Biochemist: This site on a bacterial DUF2007 domain-containing protein mixes exposed strands with a helix bearing both acidic and greasy side chains. How does a nanobody satisfy backbone, charges and hydrophobic surface at once?

Target: MDEKLVTISTHGTIMDAEIEKSLLESEGIEGFIRNLFANALYPGLLGEVELQVREEDVEKALVALGR

Starting nanobody, numbered sequentially like the target: QVQLVESGGGLVQAGGSLRLSCAASGRTSILTLVGWFRQAPGKEREIVGAINLRSGSTYYADSVRGRVTISRDYAQNTVYLQMNSLKPEDTAVYYCAAGVVDLPVSGVRERHFYYWGQGTQVTVSS

Predicted structure:
Amino acid sequence: MDEKLVTISTHGTIMDAEIEKSLLESEGIEGFIRNLFANALYPGLLGEVELQVREEDVEKALVALGR
Amino acid sequence: QVQLVESGGGLVQAGGSLRLSCAASGRTSILTLVGWFRQAPGKEREIVGAINLRSGSTYYADSVRGRVTISRDYAQNTVYLQMNSLKPEDTAVYYCAAGVVDLPVSGVRERHFYYWGQGTQVTVSS
């Protein structure tokens, strides 16, 4: 199975990403958090915390997020 | 729900120019990023450049910096890639791609693009 992940949103903190991930999961959509290493050492300097979904779930995720 | 169609590819002599177009249709209001990628025979697909549709900021890969320009026409939901001073090594299939995540264009990677066109061939003869 092709498990290609697509980033649908970015967040300034892991906590904010977890909140949105929980919303997706309440709608039956699995979310994945990509936390770039620079964010742990230099928050907000090099990268965002990314929330990803499987490619097949992108459209459903956007609907679930009201987008 | 979003469709992208590239056009403008073809055969051109080294030193010449081409303008590629990426026409978007469908639910285009969700799009925040448009990128141009290319894949030469036997090579990995690579970014050529990108534009953030909210800010208008552009990014260009080092291999093409100074020779390409990305612009947009909001009225026609179209993004252009103007390529000048073309070289044989620019020969590739060029893809338009679009994403829904808003981030600085310098940080964009292939994972940020969900919608993809079918590609258009650009061939630069020596």
């Amino acid at each position: 199975m092709d498990e290609k992940l697509v980033t649908i949103s970015t967040h300034g903190t892991i906590m904010d990403a977890e909140i949105e991930k929980s919303l997706l999961e309440s709608e039956g959509i699995e979310g994945f958090i990509r936390n770039l290493f620079a964010n742990a050492l230099y928050p907000g300097l090099l990268g965002e915390v990314e929330l990803q979904v499987r490619e097949e779930d992108v459209e459903k995720a956007l609907v679930a997020l009201g987008r | 729900q979003v469709q992208l169609v590239e056009s403008g590819g073809g055969l051109v002599q080294a030193g010449g120019s081409l303008r590629l177009s990426c026409a978007a249709s469908g639910r285009t209001s969700i799009l925040t990023l448009v990128g141009w990628f290319r894949q030469a025979p036997g090579k990995e697909r690579e970014i050529v450049g990108a534009i953030n549709l909210r800010s208008g900021s552009t990014y260009y890969a080092d291999s093409v910096r100074g020779r390409v320009t990305i612009s947009r026409d909001y009225a026609q939901n179209t993004v252009y890639l103007q390529m000048n001073s073309l070289k044989p090594e620019d020969t590739a299939v060029y893809y338009c791609a679009a994403g829904v995540v808003d981030l600085p264009v310098s940080g964009v990677r292939e994972r940020h693009f969900y919608y993809w066109g079918q590609g258009t061939q650009v061939t630069v003869s020596s």

Structural biologist: It begins mainly with CDR3, which spans the strands and helix. All structures and outcomes here are computed, not measured.

Biochemist: What comes of the nanobody's Asp102Tyr and Tyr114Glu, both in CDR3?

Structural biologist: Predicted binding is greatly reduced, with no reliable pose. Asp102 only grazes the target's Thr10, but Tyr114 rests against its Val6, Glu55, Val58 and Glu59. Glutamate there may be repelled by those acids.

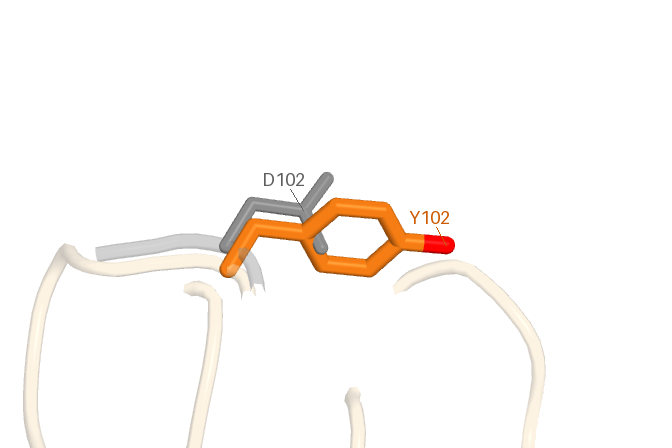
Asp102Tyr on the earlier pose, with old side chain gray, new orange, and no target residue (blue in other close-ups) near enough to draw. Here and below, any dashes link polar atoms that lie close in one sampled model; the text follows the consensus of the predictions, so the two can differ.

Biochemist: And Val101Leu with Tyr115Ser?

Structural biologist: That variant ranks worse. The binder's Val101 lies along the target's Ile8, Ser9 and Thr10, whereas leucine meets Thr7 and Ser9. Serine gives up Tyr115's packing and hydrogen bond with target Glu59. The binder also loses Val100's backbone hydrogen bond to Arg67 and Tyr114's contact with Glu55.

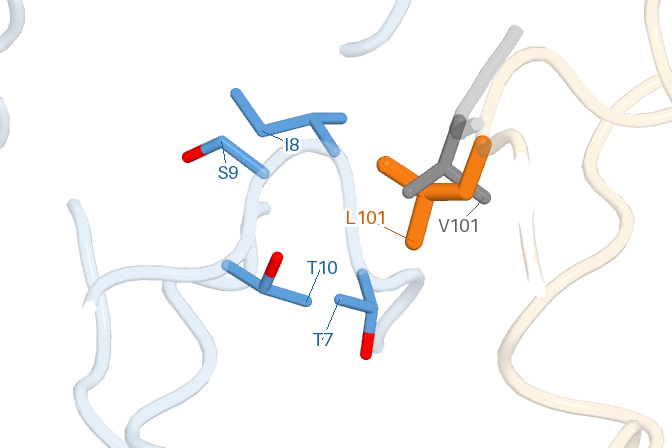
Val101Leu beside target Thr7, Ile8, Ser9 and Thr10.

Biochemist: Val101Ile with Arg111Met?

Structural biologist: Computed binding drops sharply, and placement becomes uncertain. The binder's Arg111 pairs its backbone with target Thr7, lies against Arg34 despite their like charges, and forms a salt bridge with Glu50. Methionine cannot supply that bridge, a plausible cost.

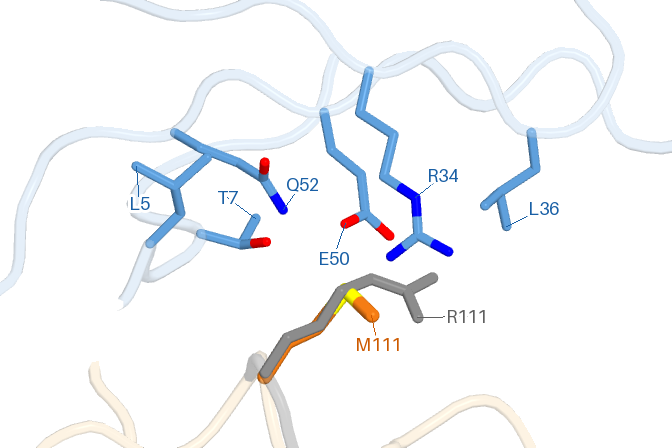
Arg111Met with target Thr7, Arg34 and Glu50.

Biochemist: What about Arg111Lys with Tyr114Thr?

Structural biologist: It ranks far worse, without a dependable pose. Lysine keeps the charge but lacks the flat guanidinium that may suit target Arg34, while threonine brings a branched, polar group toward Val58. Either could matter.

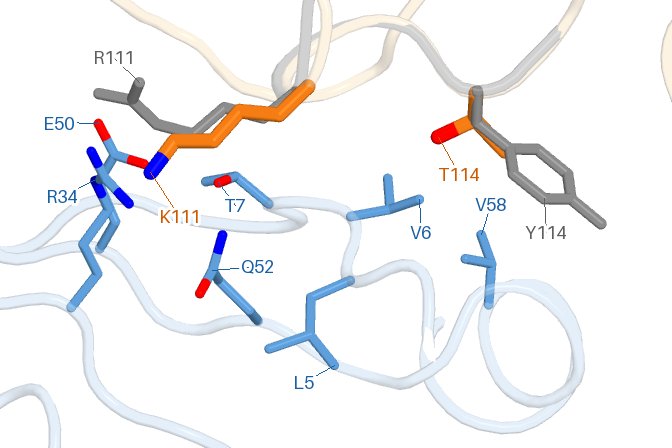
Arg111Lys and Tyr114Thr on the earlier pose, with target Arg34, Glu50 and Val58.

Biochemist: Val101Ile with Tyr114Trp?

Structural biologist: The modelled interface deteriorates badly, leaving no trustworthy pose. Both side chains grow, so crowding against the target's strand or helix is possible.

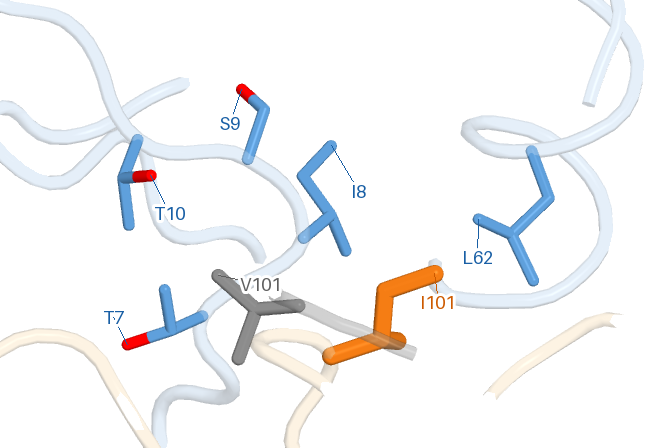
Val101Ile with target Thr7 through Thr10 and Leu62.

Biochemist: Val101Leu with Tyr114Arg?

Structural biologist: Predicted binding falls steeply, and the pose is unresolved. Arginine could in principle pair with target Glu55 or Glu59, but Leu101 retains a pose alongside Ser115, so suspicion leans toward Arg114 or this combination.

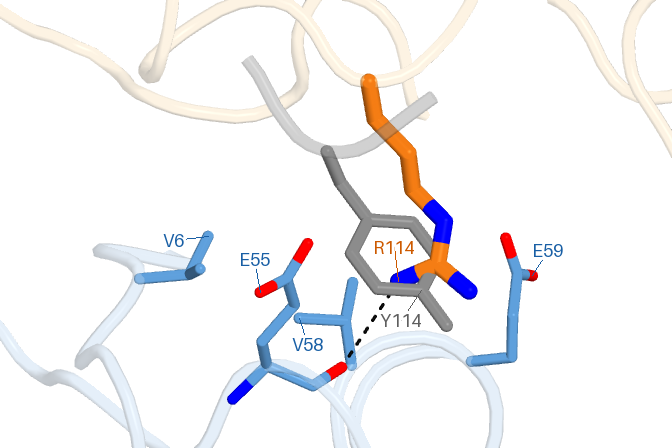
Tyr114Arg near target Val6, Glu55, Val58 and Glu59.

Biochemist: How about Ile30Pro in CDR1, with Asp102Thr?

Structural biologist: Computed binding goes down. Proline loses Ile30's light touch on target Leu62, though Thr102 gains a backbone hydrogen bond to Thr10 and the binder's Val100 reaches Ile8. These contacts do not explain the decline.

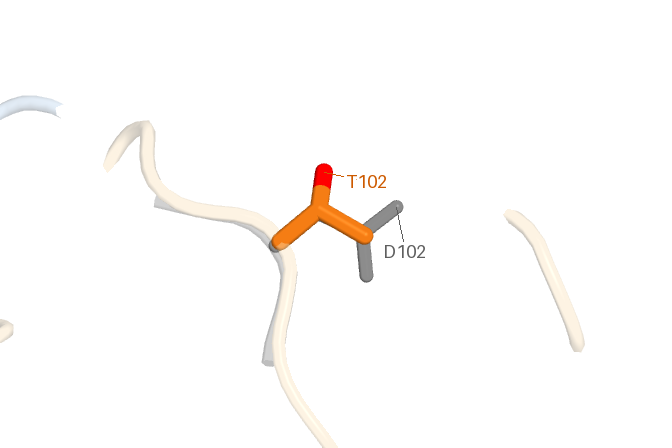
Asp102Thr, with no target residue close enough to draw.

Biochemist: Val101Ile with Arg111Glu?

Structural biologist: Predicted binding is reduced, and the placement is unreliable. Glutamate might complement target Arg34, but it would replace the salt bridge to Glu50 with repulsion. Isoleucine's share is unknown.

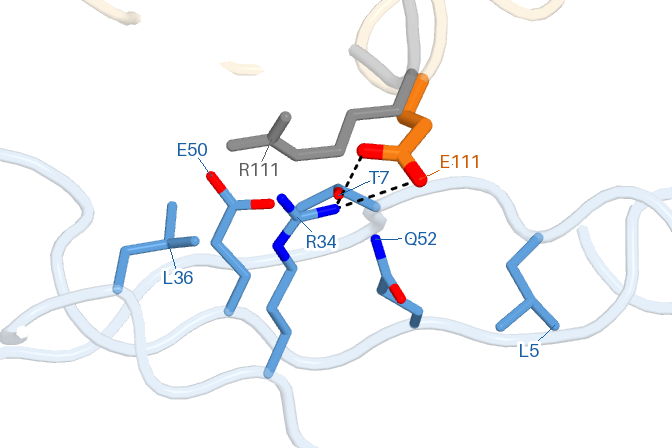
Arg111Glu with target Thr7, Arg34 and Glu50.

Biochemist: Val101Trp with Tyr114Ile?

Structural biologist: This ranks much worse, with no settled pose. An indole may be too large for valine's place along the target strand, and branched isoleucine may fit the helix poorly.

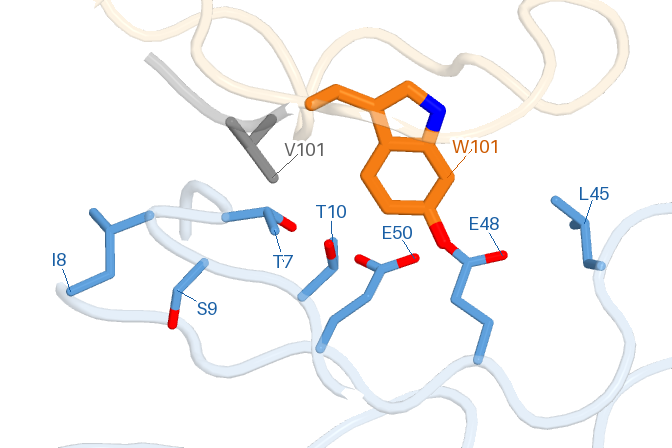
Val101Trp with target Thr7 through Thr10, Leu45, Glu48 and Glu50.

Biochemist: Tyr114Leu with Tyr115Asn?

Structural biologist: The modelled interface deteriorates severely, and no pose is convincing. Both rings that contact target Glu59 disappear, and asparagine may be too short to reproduce Tyr115's hydrogen bond.

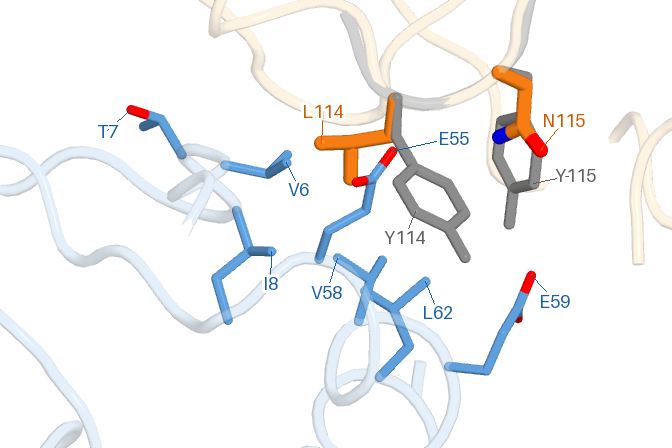
Tyr114Leu and Tyr115Asn on the earlier pose, with target Val58, Glu59 and Leu62.

Biochemist: Arg27Tyr in CDR1, with Tyr115Phe?

Structural biologist: Computed binding goes far down, with the pose in doubt. The binder's Arg27 hydrogen-bonds to the backbone of target Arg67, which tyrosine may not manage, and phenylalanine lacks a hydroxyl for Glu59. Serine at 115 retains a pose without that bond, so its loss is probably not the whole story.

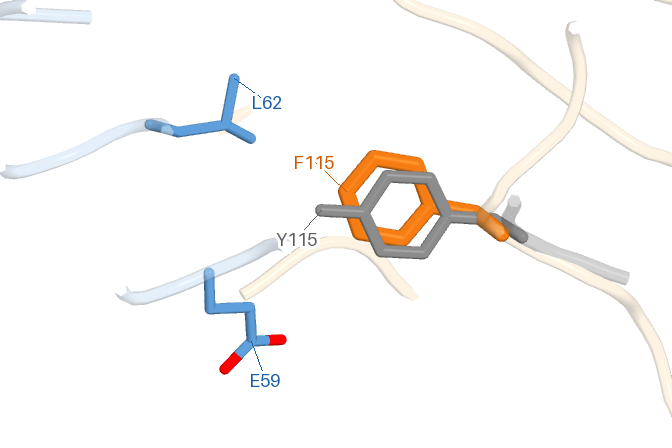
Tyr115Phe beside target Glu59 and Leu62.

Biochemist: Ile30Phe with Asp102Ser?

Structural biologist: It ranks far worse and cannot be placed with confidence. The original residues merely brush target Leu62 and Thr10, so their contacts offer little explanation.

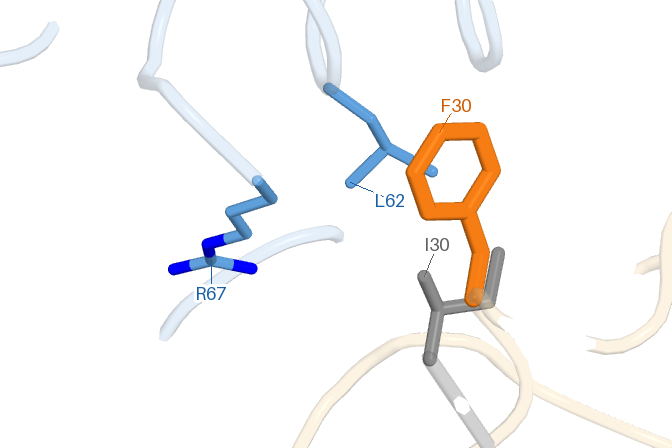
Ile30Phe near target Leu62 and Arg67.

Biochemist: Thr32Ile in CDR1, with Phe113Met in CDR3?

Structural biologist: Predicted binding is improved, and this variant replaces the starting design as the incumbent. Position 32 has no persistent target contact either way, while Met113 newly grazes target Val6. The binder's framework Arg45 is no longer near target Lys4, perhaps easing repulsion, although Tyr115 stops packing against Glu59. Neither substitution can be credited alone.

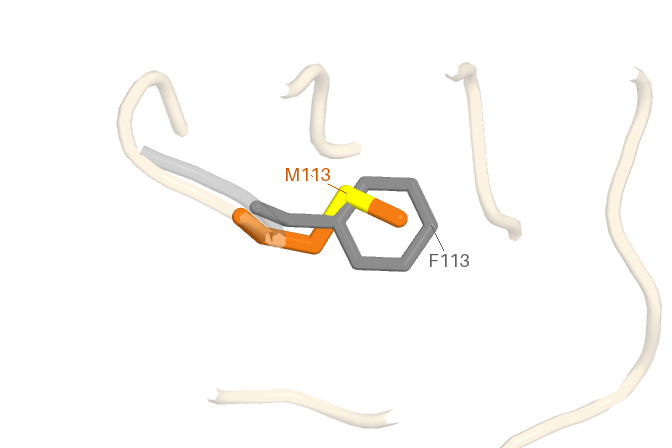
Phe113Met, with no target residue close enough to draw.

Biochemist: On that background, Arg111Lys with Tyr114Trp?

Structural biologist: Predicted binding is greatly reduced, with no credible pose. Lysine may reproduce arginine's fit between target Arg34 and Glu50 poorly, and tryptophan may crowd the helix.

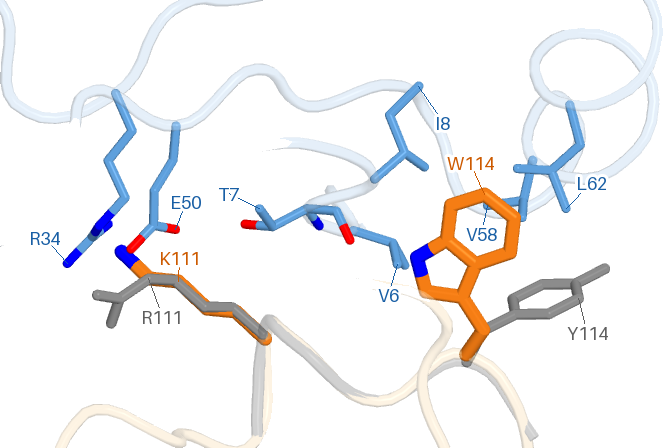
Tyr114Trp and Arg111Lys on the earlier pose, with target Val6, Arg34, Glu50 and Val58.

Biochemist: Val100Leu with Arg111His?

Structural biologist: Computed binding plunges, and the pose is uncertain. Histidine is shorter than arginine and mostly neutral, a poor prospect for bridging to target Glu50. Leucine could also disturb Val100's packing against Leu62 and its backbone bond to Arg67.

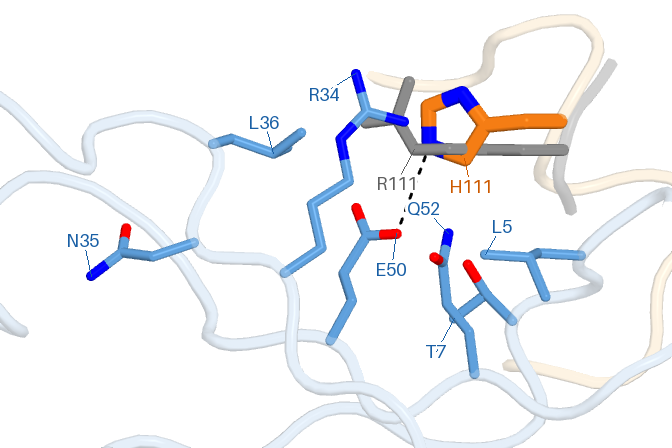
Arg111His with target Thr7, Arg34 and Glu50.

Biochemist: Leu103Val with Val108Ala, both in CDR3?

Structural biologist: The modelled interface improves, making this the incumbent. Neither original residue holds a lasting target contact; afterwards, Val103 just brushes Thr10 and Ala108 remains uninvolved. Smaller side chains may help the loop settle, but the contacts explain little.

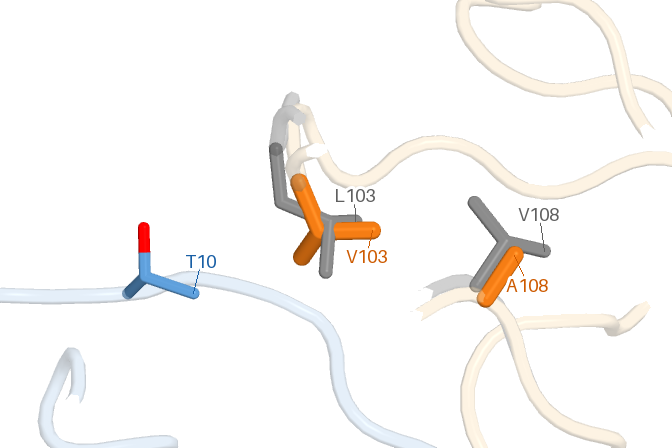
Leu103Val and Val108Ala, with target Thr10.

Biochemist: Val105Pro with Tyr114Ala?

Structural biologist: This ranks better and becomes the incumbent. Alanine keeps only Val58 from tyrosine's target contacts, and position 105 stays off the interface. The binder's framework Gln1 gains a backbone hydrogen bond to Glu59, and Val100 reaches Ile8. Less bulk may allow closer seating, or proline may stiffen the loop. The tyrosine is evidently dispensable here, so its loss alone may not explain the earlier declines.

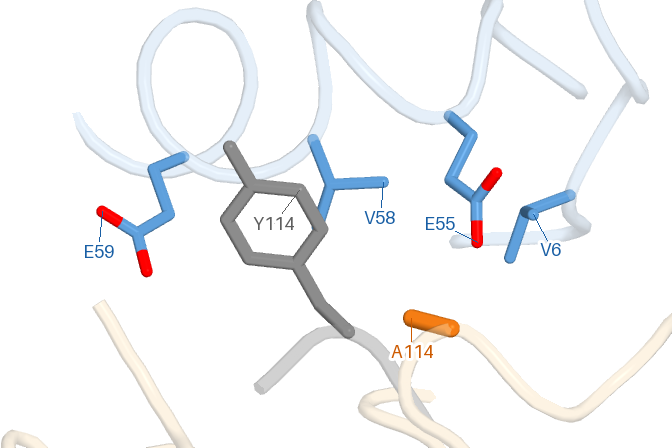
Tyr114Ala with target Val6, Glu55, Val58 and Glu59.

Biochemist: Which design is best overall?

Structural biologist: That one, carrying Thr32Ile, Leu103Val, Val105Pro, Val108Ala, Phe113Met and Tyr114Ala. It ranks far better than the start, with a confidently predicted interface.

Its sequence: QVQLVESGGGLVQAGGSLRLSCAASGRTSILILVGWFRQAPGKEREIVGAINLRSGSTYYADSVRGRVTISRDYAQNTVYLQMNSLKPEDTAVYYCAAGVVDVPPSGARERHMAYWGQGTQVTVSS

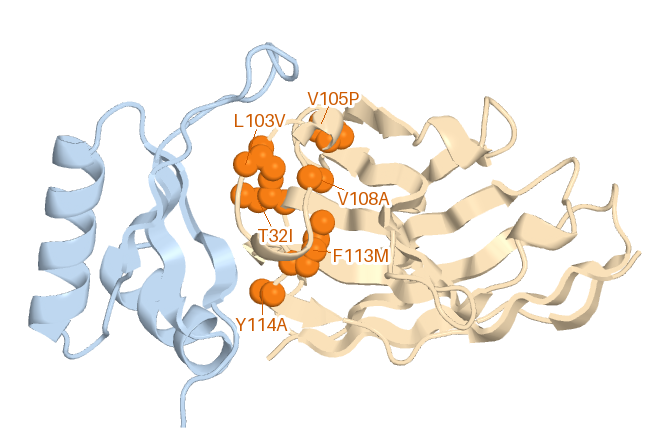
The final complex, target pale blue and binder pale orange, with side chains that differ from the start as orange spheres.

Biochemist: So what does this target want?

Structural biologist: Along the strands, the predictions favor the binder's Arg111, pairing with Thr7's backbone, lying against Arg34 and bridging to Glu50. Beside it, His112 hydrogen-bonds to Glu50, and compact Val101 covers Thr7 through Ser9. Toward the helix, they favor Val100 against Ile8 and Leu62 with its backbone bond to Arg67, a small Ala114 against Val58, and hydrogen bonds from Tyr115 and Gln1 to Glu59.

They disfavor variants that replace Arg111 or Tyr115, enlarge Val100 or Val101, or put charged, branched or bulky replacements at 114. Since every substitution comes paired with another, those cautions are inferences. The predicted gains come from keeping the strand contacts while reshaping the surrounding loops, mostly with smaller nonpolar side chains.